# Side-chain swaps in a minibinder against a DUF421 domain-containing protein

The target was a DUF421 domain-containing protein from a Clostridiaceae bacterium.

Target sequence: MNLERDVDRWVLQELVTYYFGLGSENMEFNVSTDHCGNLTIHASGKIPFIDELPLDELRRSLNNGRAAEVELYYGQLAEVQQGEVNLQLLGDLIDWGKVTIANDVLYISVFRNNNL

Starting binder sequence: HKKKKKKFYIIKLNFTLQEKGKPDNIVTIEVEIKFDTEKGPLKVKVEAPVDDKSYLVLEIELEYDADDDTLKPKFPLFRLEKKKN

Here is the predicted structure of the unmutated complex.
Amino acid sequence: MNLERDVDRWVLQELVTYYFGLGSENMEFNVSTDHCGNLTIHASGKIPFIDELPLDELRRSLNNGRAAEVELYYGQLAEVQQGEVNLQLLGDLIDWGKVTIANDVLYISVFRNNNL
Amino acid sequence: HKKKKKKFYIIKLNFTLQEKGKPDNIVTIEVEIKFDTEKGPLKVKVEAPVDDKSYLVLEIELEYDADDDTLKPKFPLFRLEKKKN
Repeated sequence: MNLERDVDRWVLQELVTYYFGLGSENMEFNVSTDHCGNLTIHASGKIPFIDELPLDELRRSLNNGRAAEVELYYGQLAEVQQGEVNLQLLGDLIDWGKVTIANDVLYISVFRNNNL
Repeated sequence: HKKKKKKFYIIKLNFTLQEKGKPDNIVTIEVEIKFDTEKGPLKVKVEAPVDDKSYLVLEIELEYDADDDTLKPKFPLFRLEKKKN
């Protein structure tokens, strides 16, 4: 089962937490896994203060590169930072992310390759 | 002490899942959660058939912490379960 891996569920959890932390009251997450085990999530949600969003920092955090050691310690990290928005943790779990903005809607796409 | 602002969240989750090594097995799950922060924690269980003998189970938990103004989403369960009988 492709979404049975803890890390795939963790990526989704961090994305939902992020959108909520930005004040989105209506959000959508399209989660896809393929037969090779690759994860893609397309997130969207209207953000009330989108002009104040630190877009460059968001793009950097999502593209700093995946950190395999974070996957080993995620449970402990998530417990310590319960409820806190953690872009670094999200970025450490994915290979890359794309961010676009249209009509006060924040679109984030993330990708995680199932490399053995 | 109690905040009087009601907060209502709509969270849509659409899953399109292929099992590793099984390209013909595509499972779709669509969930819409309407979460009212004044009504306490929400648990949602979704079941999607996979074949004649089994279904996929997804559990979603949402908890809102009014003291911190935080949403704590958890996806604790995503597993294949055998149909009874």

Every structure and binding outcome here came from prediction, not measurement.

## Trial 1: Q18G

Binder Q18, in strand 1, lay against target D34 and H35 and hydrogen-bonded to target N2, T33 and H35. The predicted outcome of Q18G was no real change in binding, so the starting design remained the parent sequence, the one on which the next swap was made.

Glycine kept only the backbone hydrogen bonds to target T33, and binder P73 lost contact with target T17. The main chain probably mattered more here than the side chain.

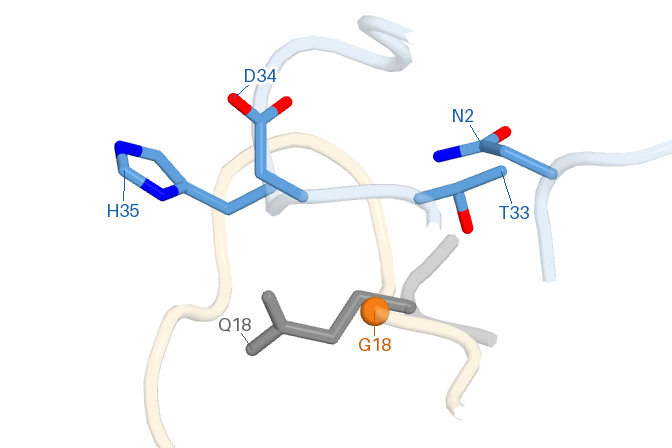
Q18G, with the old side chain in gray, the new residue in orange and target N2, T33, D34 and H35 in blue. Each close-up shows one of several predicted models, with close polar atoms joined by dashes; the text goes by what most predictions agree on, which may be fewer bonds.

## Trial 2: L17S

Binder L17, also in strand 1, rested on target L3 and T33. Relative to the parent sequence, L17S made the modelled interaction neither stronger nor weaker, and it was not kept.

Serine instead touched and hydrogen-bonded to target N2. Elsewhere, binder Q18 lost a hydrogen bond to target T33, and binder E19 and P73 parted from target M1 and T17, respectively. The new polar contact may have offset these losses.

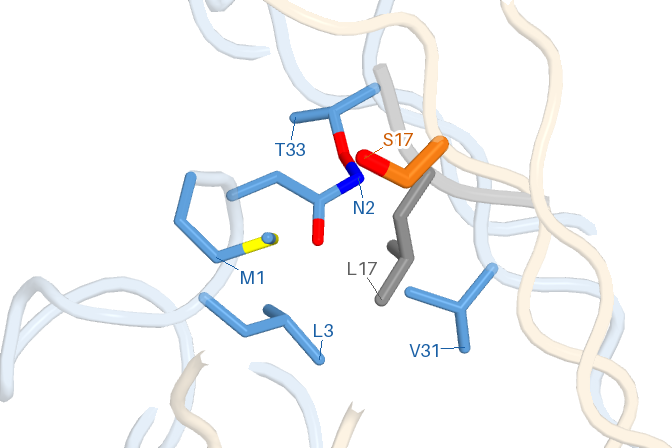
L17S beside target M1, N2, L3, V31 and T33.

## Trial 3: D69Y

Binder D69, in strand 5, only grazed target F20. The complex bearing D69Y was predicted to be about as tight as with the parent sequence, so aspartate stayed.

Tyrosine also just brushed target F20. Aromatic rings can stack, but this position apparently did not place one well enough to do so.

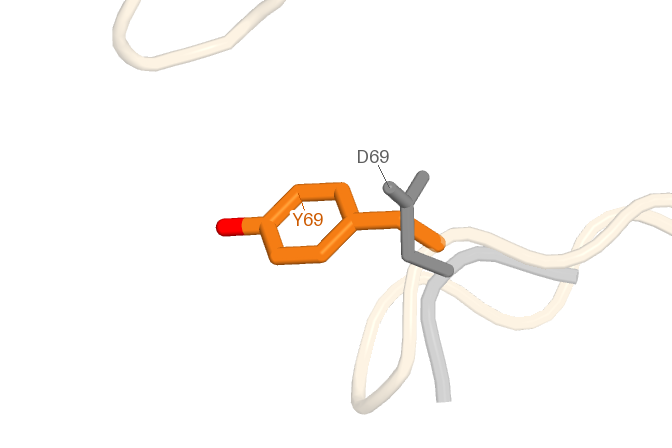
D69Y, with no target residue near enough to be drawn.

## Trial 4: K7R

Binder K7, in the loop before strand 1, lay against target E25 and formed a salt bridge with it. Predicted affinity following K7R turned out higher, and this design became the parent sequence.

Arginine made no lasting contact with the target, while neighboring binder K6 took over the salt bridge to target E25. The loop may have settled into a better arrangement, although the contacts alone did not explain the gain.

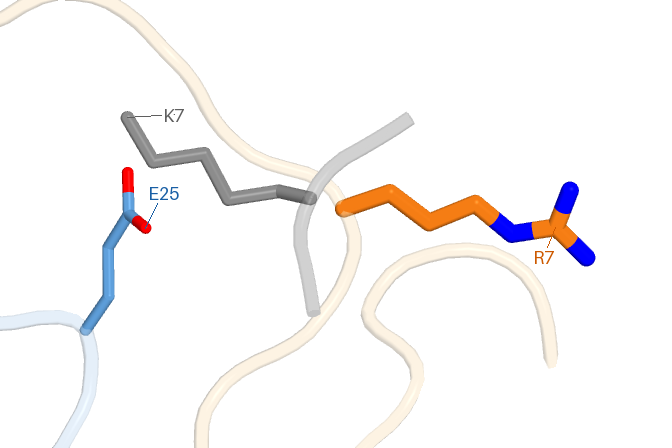
K7R with target E25.

## Trial 5: P76E

Binder P76, in strand 5, had no consistent contact with the target. The computed outcome of P76E was a gain in binding, and the swap joined K7R in the parent sequence.

Glutamate formed a salt bridge with target R9. Along the same strand, the backbone of binder L71 gained a hydrogen bond to target T17, binder F75 reached target V16, and binder L77 met target L3. The charge pair probably helped. Removing proline, which restricts the backbone and fits poorly in strands, may also have let this stretch sit closer, and the trial did not separate the two effects.

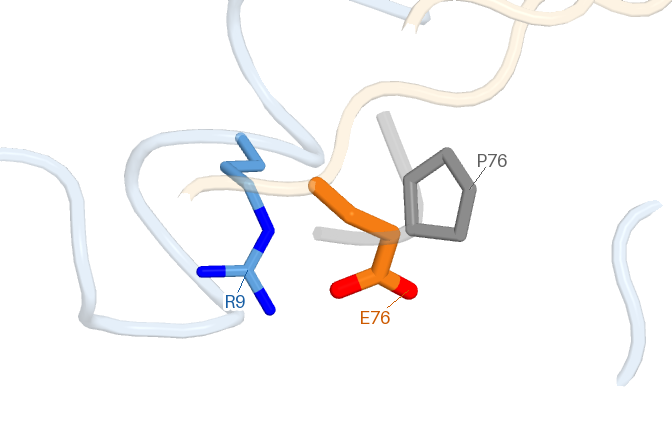
P76E with target R9.

## Trial 6: L77Q

Binder L77, in strand 5, now leaned on target L3. L77Q left the predicted interaction neither stronger nor weaker than that of the parent sequence and was dropped.

Glutamine still touched target L3, and binder F75 picked up contact with target R9. The methylene groups of glutamine may have stood in for leucine.

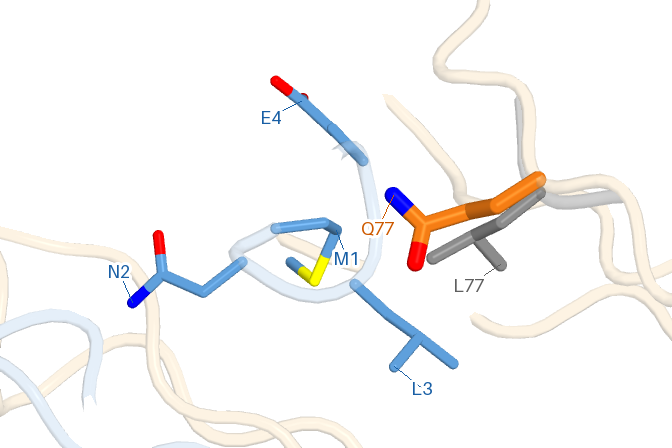
L77Q near target M1, N2, L3 and E4.

## Trial 7: K72R

Binder K72, in strand 5, sat against G83 in a target loop. With K72R, the modelled complex was likely no different in tightness, and the parent sequence stood.

Arginine only skimmed target Q82 and G83. Neither residue is charged, so its guanidinium group probably had little to gain over lysine.

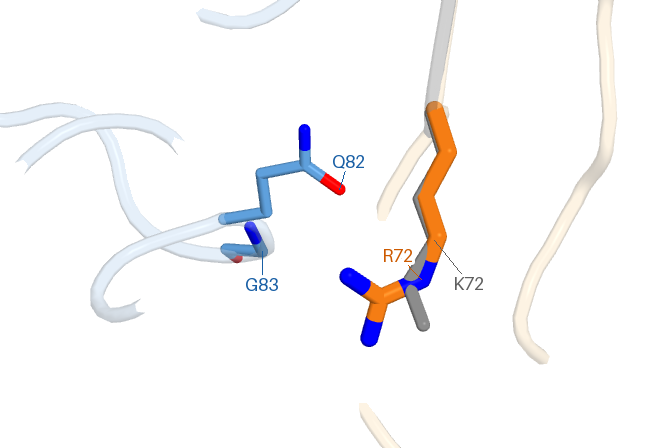
K72R alongside target Q82 and G83.

## Trial 8: T70V

Binder T70, in the same strand, also touched target G83. Computed affinity following T70V was essentially unchanged, and threonine was retained.

Valine preserved the contact. The two side chains have similar branched shapes, which suggested that the threonine hydroxyl contributed little.

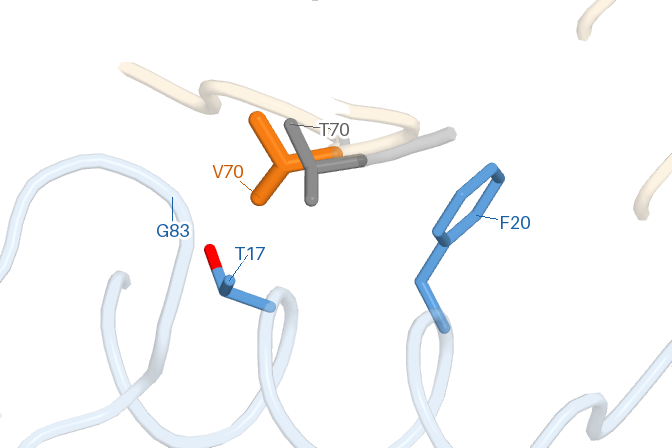
T70V with target T17, F20 and G83.

## Trial 9: N14Q

Binder N14, in strand 1, hydrogen-bonded to target E28 and N30 and rested on the latter, while its backbone paired with target F29 and V31. N14Q brought no real change in predicted binding and was not carried forward.

The longer glutamine kept only the backbone pairing, and binder H1 lost its contact with target F49. The side-chain hydrogen bonds apparently added little, perhaps because water could satisfy the same groups.

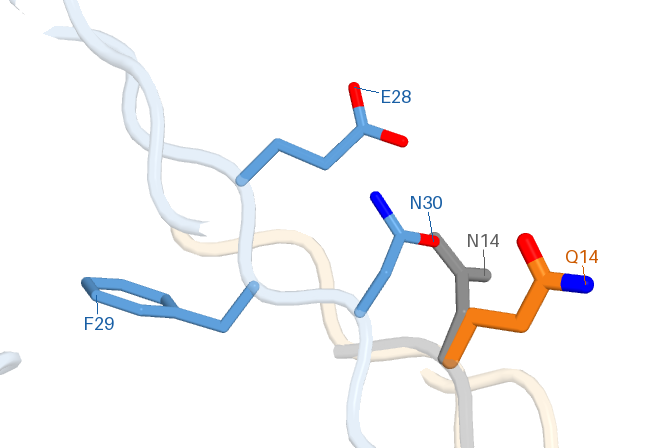
N14Q opposite target E28, F29 and N30.

## Trial 10: K74Q

Binder K74, in strand 5, made only glancing contact with Q13 in a target helix. Relative to the parent sequence, K74Q neither strengthened nor weakened the modelled interaction, so lysine remained.

Glutamine touched target Q13 just as lightly. The positive charge here seemed to play little part in the interface.

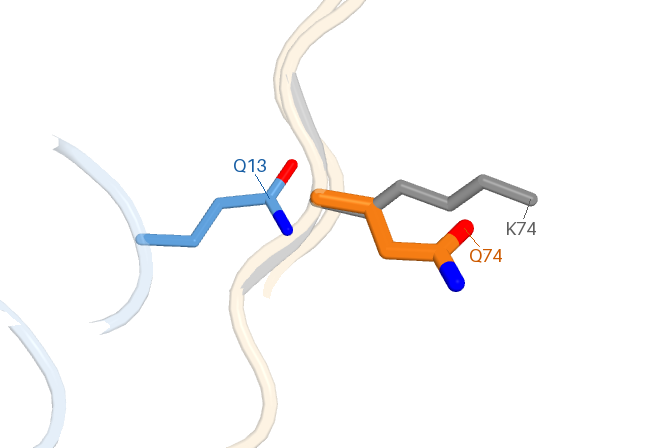
K74Q beside target Q13.

## Trial 11: K6M

Binder K6, in the N-terminal loop, lay against target E25 and held the salt bridge that had appeared with K7R. The complex bearing K6M was expected to be no tighter or looser than with the parent sequence, and the swap was set aside.

Methionine stayed against target E25 but could not pair with its charge, and binder H1 came away from target F49. The salt bridge thus looked dispensable, which cast doubt on it as the reason for the predicted gain from K7R.

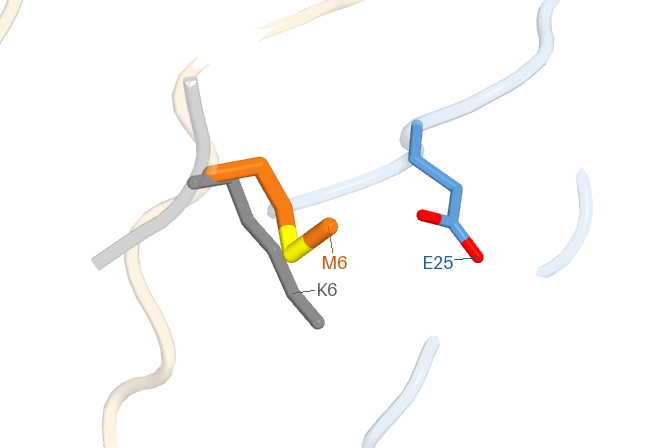
K6M next to target E25.

## Trial 12: N14W

This swap put a bulky aromatic in place of binder N14, the strand 1 residue hydrogen-bonded to target E28 and N30. Predicted affinity after N14W turned out about the same, and the parent sequence kept asparagine.

Tryptophan lost those bonds but still lay on target N30 and kept the backbone pairing with target F29 and V31. Binder H1 again left target F49. As with N14Q, the preserved strand pairing was the likely reason for the tolerance.

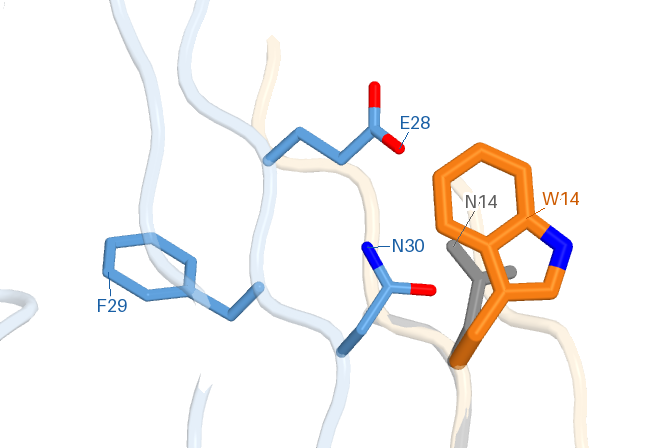
N14W across from target E28, F29 and N30.

## Trial 13: H1S

Binder H1, at the tip of the N-terminal loop, rested on target F49. The modelled outcome of H1S was no appreciable change in binding, so it was not adopted.

Serine found no stable partner on the target. The histidine contact had also vanished without evident cost in trials 9, 11 and 12, so it was probably incidental.

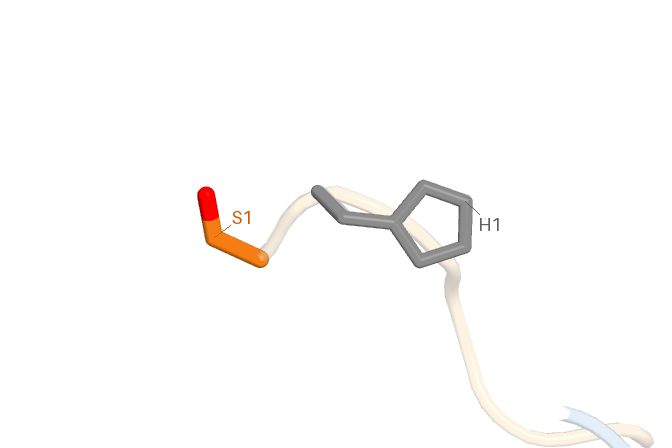
H1S, with the old binder laid onto the new pose and no target residue close enough to be drawn.

## Trial 14: L56A

Binder L56, in strand 4, made no persistent contact with the target. L56A made the computed interaction neither stronger nor weaker, leaving the parent sequence as it was.

Alanine brushed target M1, binder V27 came against that same residue, and binder H1 lost target F49. These shifts involved chain ends, which are often mobile and may have contributed little.

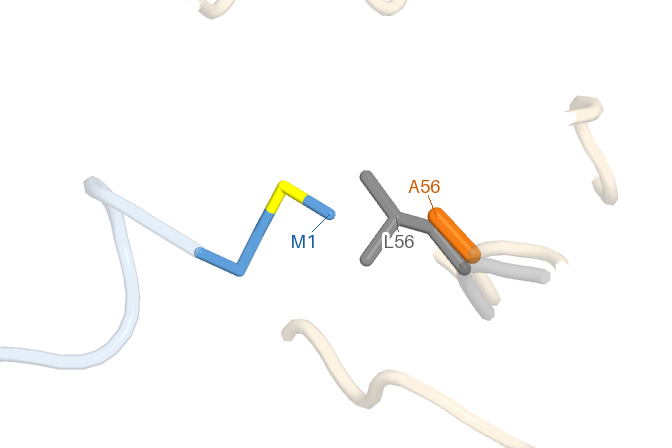
L56A with target M1.

## Trial 15: K3Y

Binder K3, in the N-terminal loop, touched target G23 and hydrogen-bonded to the backbone of target F20. The predicted complex with K3Y was likely about as tight as with the parent sequence, and the swap was not kept.

Tyrosine lay against target G23, P48 and F49 and hydrogen-bonded to target E25 instead of F20. Binder F75 also gained contact with target R9. The cost of ordering a flexible tail may have cancelled the benefit of these contacts.

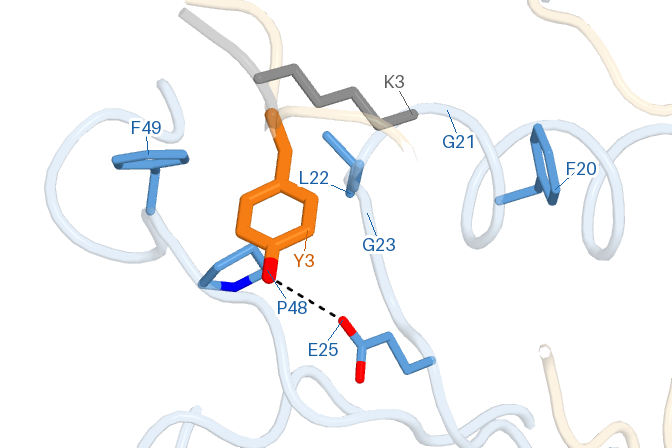
K3Y among target F20, G23, E25, P48 and F49.

## Trial 16: K4S

Binder K4, in the same loop, had no regular partner on the target. Expected affinity following K4S was effectively unchanged, and lysine stayed.

Serine likewise made no lasting contact, although binder F75 again met target R9. A side chain that did not engage the target presumably had little to lose.

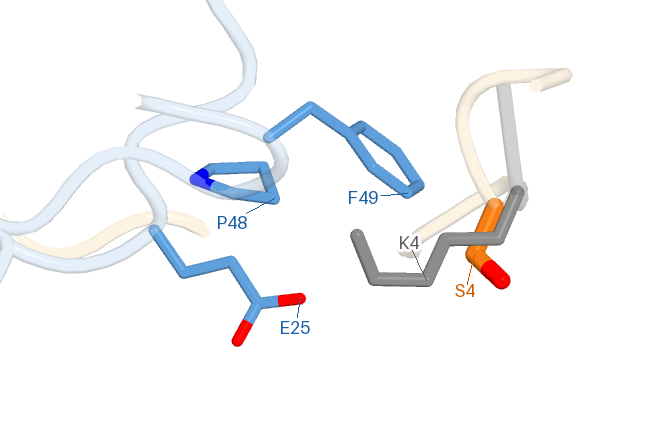
K4S with target E25, P48 and F49.

## The final design and what the predictions favored

The best design was K7R+P76E. Its predicted binding was far better than that of the starting design, and its interface was modelled with confidence.

Final binder sequence: HKKKKKRFYIIKLNFTLQEKGKPDNIVTIEVEIKFDTEKGPLKVKVEAPVDDKSYLVLEIELEYDADDDTLKPKFELFRLEKKKN

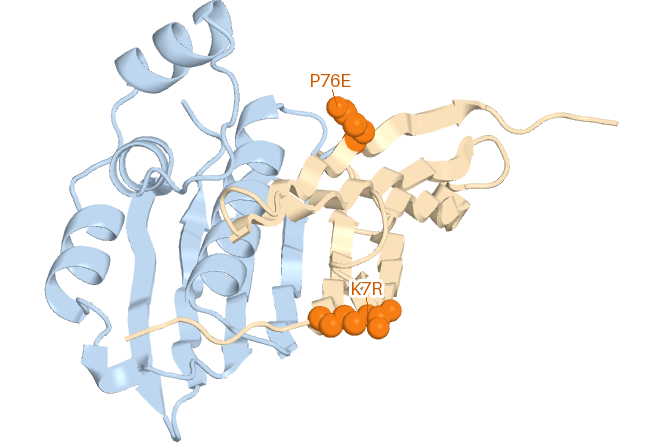
The whole final complex, with the target in pale blue, the binder in pale orange and the side chains of K7R+P76E as orange spheres.

The predictions favored a binder that paired a strand with the target's own. Binder I10, K12, N14, T16 and Q18 made backbone hydrogen bonds along target E25 to T33, and positions 14 and 18 accepted very different side chains while that pairing held. Hydrophobic and aromatic residues lined the interface: binder I11, L13 and F15 covered target M27, F29, V31 and L12, binder Y9, Y64 and L71 gathered around target F20, and binder P73 and F75 lay on target Q13 and V16. This hydrophobic set was never swapped, so its importance was inferred from the structures alone.

The predictions also favored glutamate over proline at binder position 76, facing target R9, and arginine at position 7, for less clear reasons. No swap was plainly harmful, so the main thing to avoid, besides that proline, was relying on peripheral contacts. Larger side chains at binder positions 3, 14 and 69 brought no predicted gain, even where they touched more of the target.